# Designing a minibinder against Halococcus ribonuclease VapC

The target is ribonuclease VapC from Halococcus.

Target sequence: MICIDSNVWIYYLDATTPEHDRVRAPMRSALAERSVFVNAVVPLEVTHYLTKRRTGDESFVERFIGLETLTVEALDLNAVRRAHELLTEHPHLGIGGRDASLVAAMERRGVDDLWTHDTGLKRLGERLEWLVVTDPVEDS

Starting binder sequence: QSKREELLEELRRVQAAINAGRAENFDFRRSAARELAELAEAIDDEDLDDQLLFFISARGNPEEFQERHRELIEYAEA

A model of the two together, with the target as the first chain:
Amino acid sequence: MICIDSNVWIYYLDATTPEHDRVRAPMRSALAERSVFVNAVVPLEVTHYLTKRRTGDESFVERFIGLETLTVEALDLNAVRRAHELLTEHPHLGIGGRDASLVAAMERRGVDDLWTHDTGLKRLGERLEWLVVTDPVEDS
Amino acid sequence: QSKREELLEELRRVQAAINAGRAENFDFRRSAARELAELAEAIDDEDLDDQLLFFISARGNPEEFQERHRELIEYAEA
Repeated sequence: MICIDSNVWIYYLDATTPEHDRVRAPMRSALAERSVFVNAVVPLEVTHYLTKRRTGDESFVERFIGLETLTVEALDLNAVRRAHELLTEHPHLGIGGRDASLVAAMERRGVDDLWTHDTGLKRLGERLEWLVVTDPVEDS
Repeated sequence: QSKREELLEELRRVQAAINAGRAENFDFRRSAARELAELAEAIDDEDLDDQLLFFISARGNPEEFQERHRELIEYAEA
């Protein structure tokens, strides 16, 4: 199971982004091979972006939310508390509350593989032994 | 154009296997998803990429896999 961050989703889904060509092949391969894990923040961010960029394409947004290979972890207060702990334990990495909430969800479910272009999350992967961070934009 | 022709040829072959009842086999669905995804890599078509996302994501469900494949082949033939 692999966790795919919002920025990687957006670069894949929007062919007008400069990063699209770099993520297209690795994303296609990962989607064909693995089931996907996210917390609720990710589809919230992706659908917000798609609403602006694909105005009037409501069926695409609903089909994205309904992807059967997509496991969406709820953001509850226990996840919020764990995200706060991660932020206080790892100051000055440039991670925000949403970044920490995603990692807290991964930790809870034992999902170790994260794809992201976020520099703060890449740094967090260097601090947490269990967290394997891949940047498909740079590593492609 | 030859990359689109290769994709169509494979889509027709996969459809024939579906019609013969192979969609009930998970290894078949997984292998078909991988092969079609790989062939489509050379085709720069955002709408095809969207159809492939939905098709690949359906590989765990035989009924949904067949419906997404039908949509994909209809798109590619149009």

Every structure and outcome here is a computed prediction, not a laboratory measurement.

## Round 1: E64V

Introducing E64V is predicted to raise binding. In the binder's fourth helix, E64 lies against the target's E68, pairing two negative charges. Valine keeps the packing without the repulsion, which probably outweighs the loss of a hydrogen bond from binder N61 to that glutamate. This variant becomes the current lead.

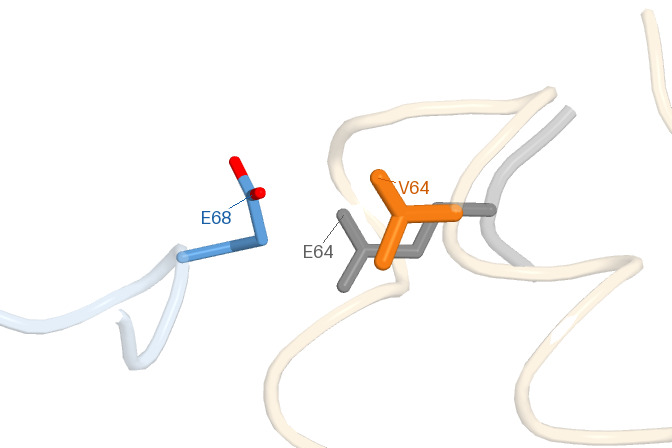
E64V beside target E68, with the old side chain in gray, the new one in orange and target residues in blue. Throughout, dashed lines are the polar contacts of just the one model drawn; the description keeps to bonds found in a majority of the models.

## Round 2: D44N

The predicted effect of D44N on binding is neutral. This binder loop position only grazes target R24 with either side chain, so its charge seems to matter little. D44 stays.

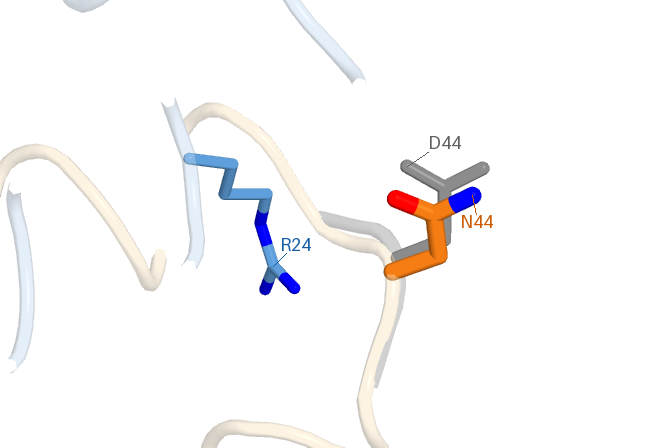
D44N with target R24.

## Round 3: S57R

In predicted binding, the S57R variant is severely impaired. S57, in the binder's third helix, rests on target L67 and shares a backbone hydrogen bond with target T69. Arginine yields no reliable model of the complex, perhaps because it is too bulky for so close an approach. S57 stays.

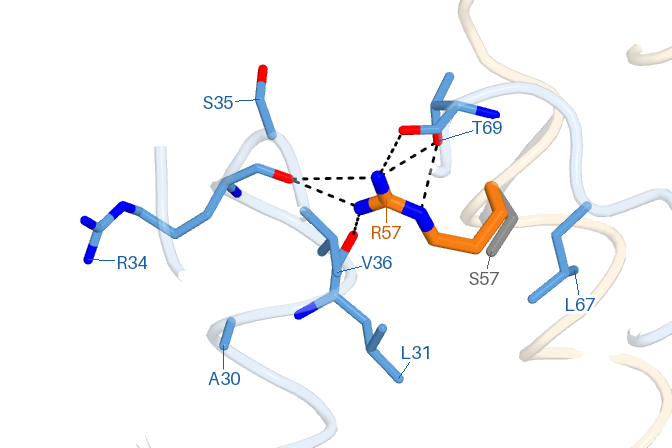
S57R with target L31, R34, L67 and T69.

## Round 4: S57D

With S57D in place, the target is predicted to be engaged less well than by the current lead. Aspartate keeps serine's packing on target L67 and hydrogen-bonds to target E68 and T69, while binder L53 loses target L31. Placing a negative charge beside a leucine and a glutamate may cost more than those bonds repay. The substitution is dropped.

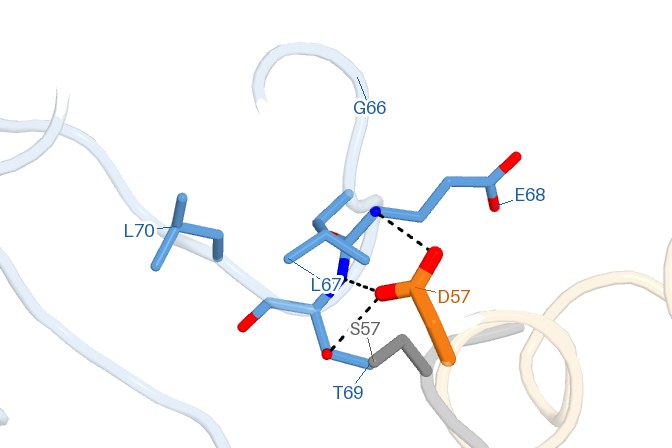
S57D with target L67, E68 and T69.

## Round 5: E46Y

Introducing E46Y is expected to lower binding. Early in the binder's third helix, E46 hydrogen-bonds to the backbone of target A15 and forms a salt bridge with target R53, though it sits near the target's acidic D14. Tyrosine keeps only the packing on A15, suggesting that a rigid ring suits this polar spot less than a flexible chain. E46 stays.

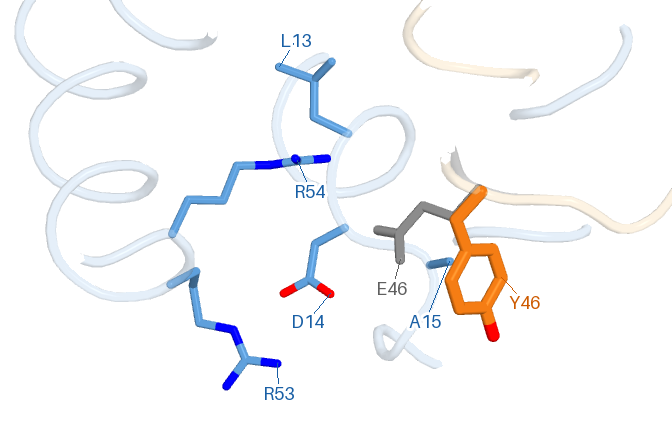
E46Y with target D14, A15, R53 and R54.

## Round 6: R68D

The computed effect of R68D on binding is strongly negative. In the binder's fourth helix, aspartate turns a like-charge encounter with target R63 into a salt bridge, so the contacts do not explain the loss. Its short side chain and poor fit in helices may be responsible. R68 stays.

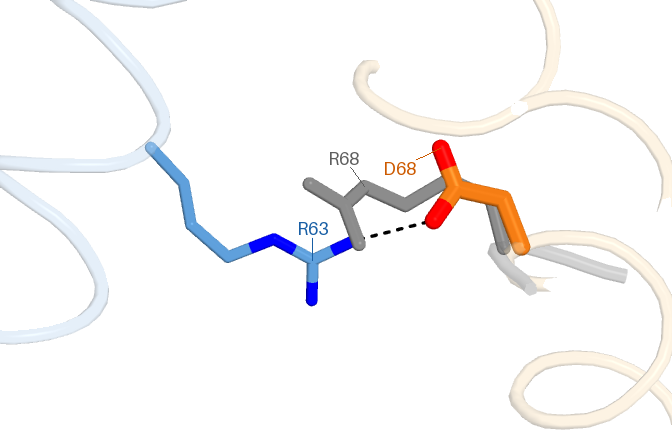
R68D with target R63.

## Round 7: F54E

For modelled binding, the F54E variant is greatly impaired. F54, in the middle of the binder's third helix, packs against target F60, R63 and L67. Glutamate forms a salt bridge with R63 but leaves F60 and L67, apparently a poor exchange for covering hydrophobic surface. F54 is kept.

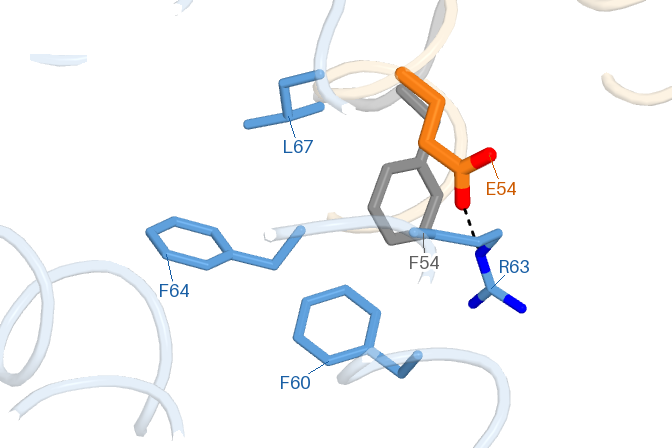
F54E with target F60, R63, F64 and L67.

## Round 8: E41N

With E41N in place, the binder is predicted to engage the target better than the current lead does. E41, at the end of the binder's second helix, makes only a backbone hydrogen bond to target R24. Asparagine keeps this, packs on target A25 and hydrogen-bonds to target R28. The shorter, neutral amide seems to fit this helix surface more closely. The current lead is now E64V+E41N.

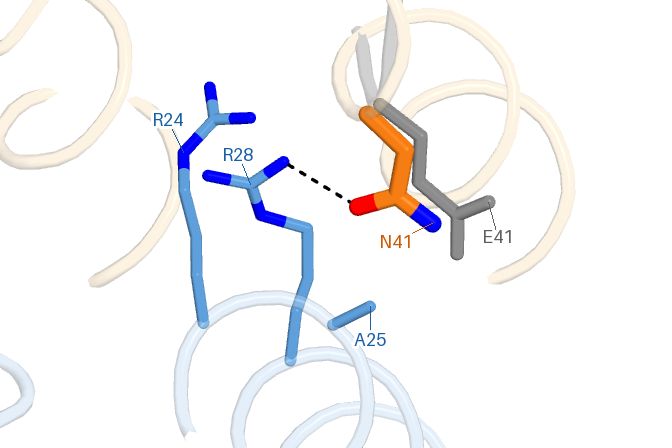
E41N with target R24, A25 and R28.

## Round 9: R68Q

Introducing R68Q is predicted to leave binding intact. Glutamine replaces the repulsion from target R63 with a hydrogen bond. Elsewhere, binder E46 loses its bond to target A15 and binder I56 leaves target A32, which may offset any benefit. The current lead is unchanged.

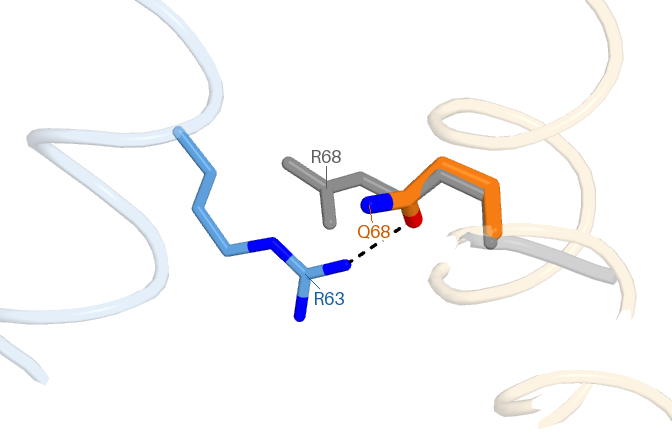
R68Q with target R63.

## Round 10: D50T

The predicted effect of D50T on binding is sharply negative. In the binder's third helix, D50 forms a salt bridge with target R54 and packs on target F60. Threonine keeps the packing but offers R54 only a hydrogen bond. Although binder D47 now pairs with R54, the charge seems to be needed at position 50, and threonine's branching may also strain the helix. D50 stays.

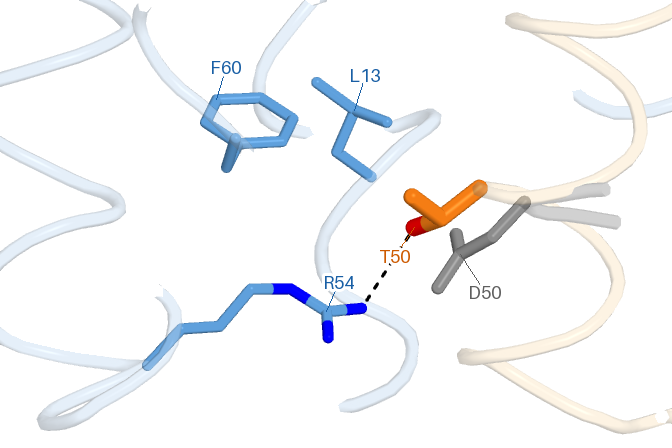
D50T with target L13, R54 and F60.

## Round 11: E46K

In computed binding, the E46K variant is essentially unchanged. Lysine trades a salt bridge with target R54 for repulsion, but escapes the like charge of target D14. It still packs on target A15, and its backbone hydrogen-bond partner becomes target L13. Set beside tyrosine, this suggests that a flexible polar chain matters more than the sign of its charge. E46 is retained.

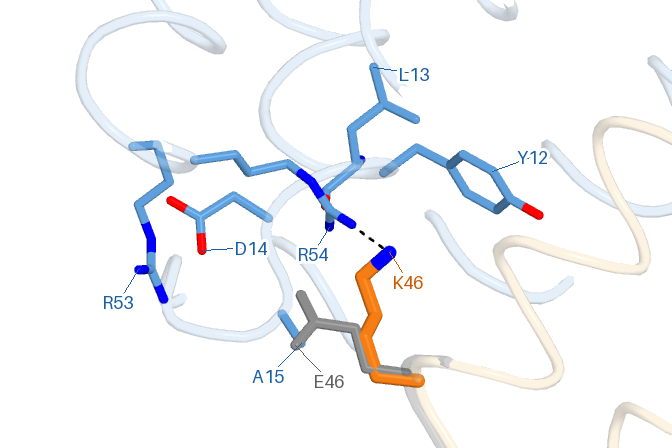
E46K with target L13, D14, A15 and R54.

## Round 12: A37G

With A37G in place, the target is predicted to be bound better than by the current lead. A37, in the binder's second helix, packs on target R28, which glycine hardly reaches. Meanwhile, binder I56 gains contact with R28 and binder L53 with target Y12, though binder A40 loses its backbone bond to R28. Removing the methyl group may let the third helix settle closer. The current lead becomes E64V+E41N+A37G.

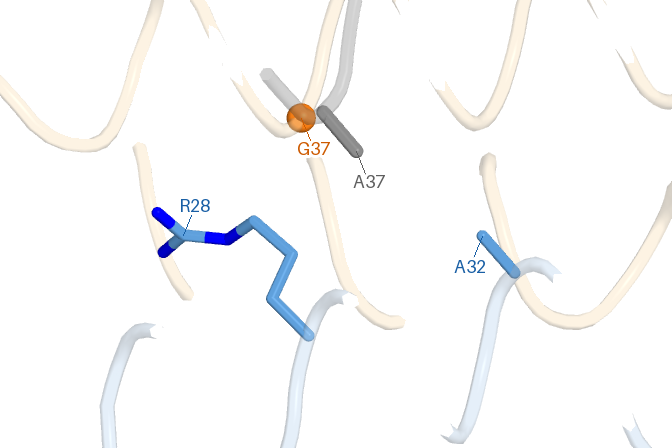
A37G with target R28 and A32.

## Round 13: S57G

Introducing S57G is expected to weaken binding. Glycine loses serine's packing on target L67 and T69, and its backbone bond shifts from T69 to target E68. Binder L53, F54 and V64 also lose packing. Together with arginine and aspartate, this suggests a site that needs a side chain, but a small, uncharged one. S57 stays.

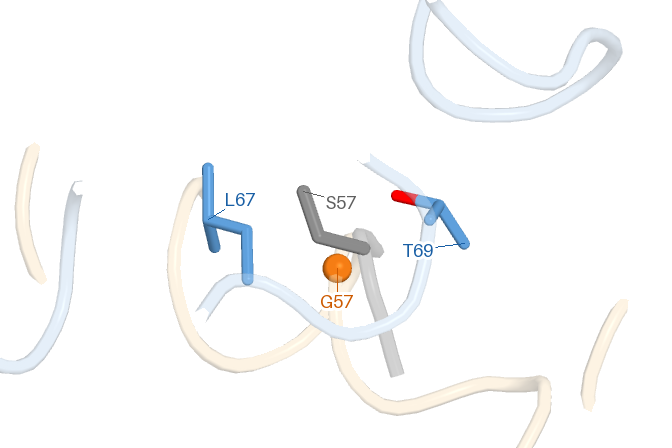
S57G with target L67 and T69.

## Round 14: R68E

The modelled effect of R68E on binding is neutral. Glutamate replaces repulsion with a salt bridge to target R63, as aspartate does, but without the penalty. Length or helix preference therefore seems more important here than charge. The current lead stands.

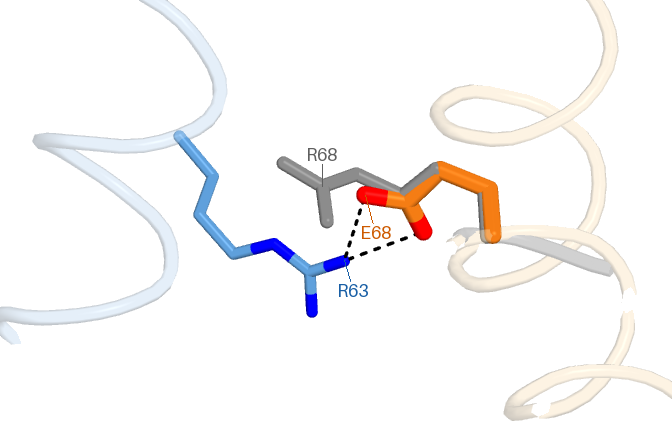
R68E with target R63.

## Round 15: N41E

In predicted binding, the N41E variant is impaired. Restoring the starting glutamate keeps the backbone bond to target R24 but loses the packing on target A25 and this residue's hydrogen bond to target R28. Binder L53 also leaves target Y12. This supports the idea that asparagine fits better, and N41 stays.

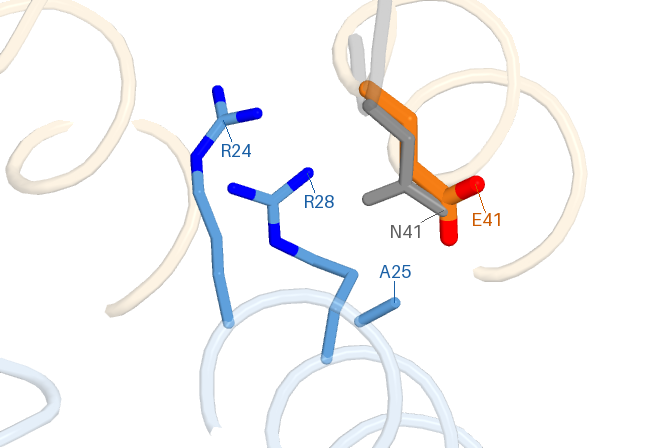
N41E with target R24, A25 and R28.

## Round 16: R68Q

With R68Q in place, now alongside G37, the target is predicted to be engaged as well as by the current lead. Glutamine again exchanges repulsion for a hydrogen bond to target R63. This time no contacts are lost elsewhere, so that exchange itself seems worth little. R68 stays.

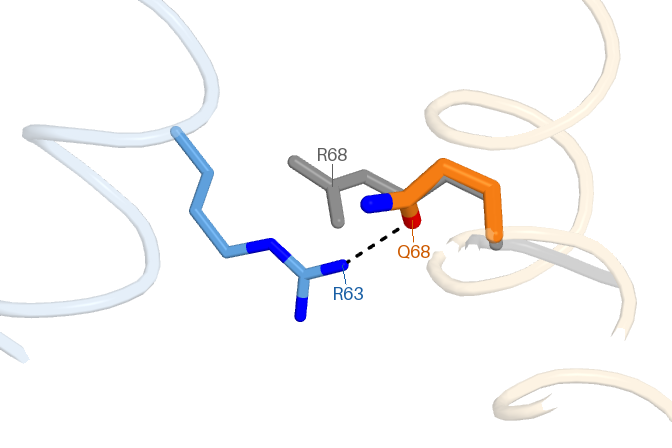
R68Q with target R63.

## Round 17: A33Y

Introducing A33Y is predicted to lower binding substantially. In the binder's second helix, both side chains only skim target A32, so the direct contact explains little. However, binder S57 loses its hold on target T69, and binder L53 leaves target Y12. The bulky ring may shift how the helices sit. A33 is kept.

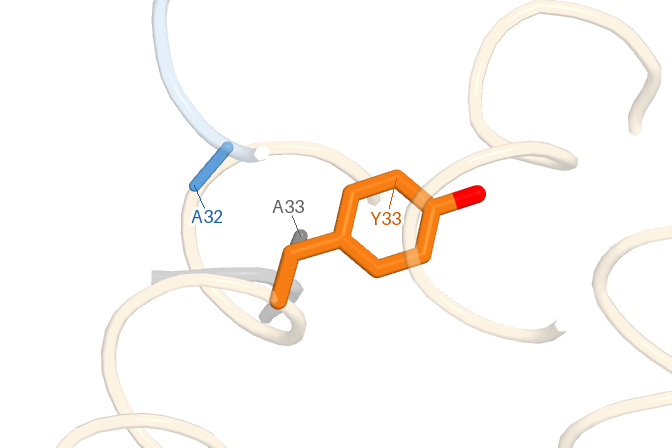
A33Y with target A32.

## The final design

The best design is A37G+E41N+E64V. It has a confidently modelled interface and is predicted to bind far better than the starting design.

Final binder sequence: QSKREELLEELRRVQAAINAGRAENFDFRRSAARELGELANAIDDEDLDDQLLFFISARGNPEVFQERHRELIEYAEA

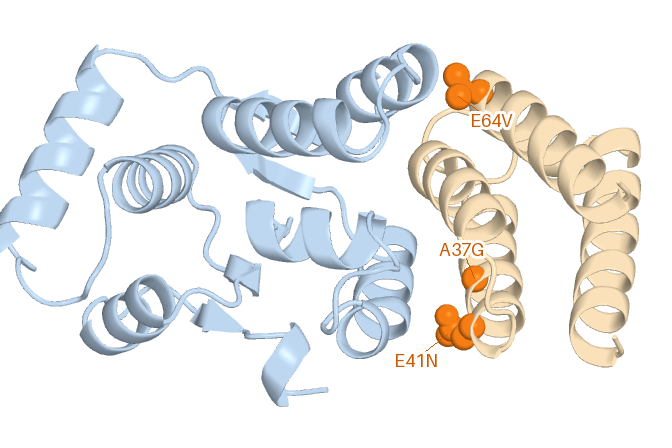
The whole final complex, with the target in pale blue, the binder in pale orange and side chains that differ from the start as orange spheres.

## What this target wants from a binder

The predictions favor an interface built around the binder's third helix. A large hydrophobic side chain at position 54 covers target F60 and L67, aspartate at 50 pairs with target R54, and serine at 57 fits against target L67 and T69. Several other binder residues contribute in the model but go untested: L53 and I56 add hydrophobic packing, D49 pairs with target R24 and R28, and R59 bonds to the target backbone at L31, A32 and R34.

Around this core, the predictions favor small residues at binder positions 33 and 37, asparagine at 41 facing target R28, and an uncharged residue such as valine at 64 beside target E68. Position 44 accepts aspartate or asparagine, while 46 and 68 tolerate long, flexible polar side chains of either charge.

The computed results argue against tyrosine at 33 or 46, threonine at 50, glutamate at 41 or 54, aspartate at 68, and charge, bulk or glycine at 57. They also caution against judging a substitution by its new salt bridge: none of those made to target R63 improves predicted binding.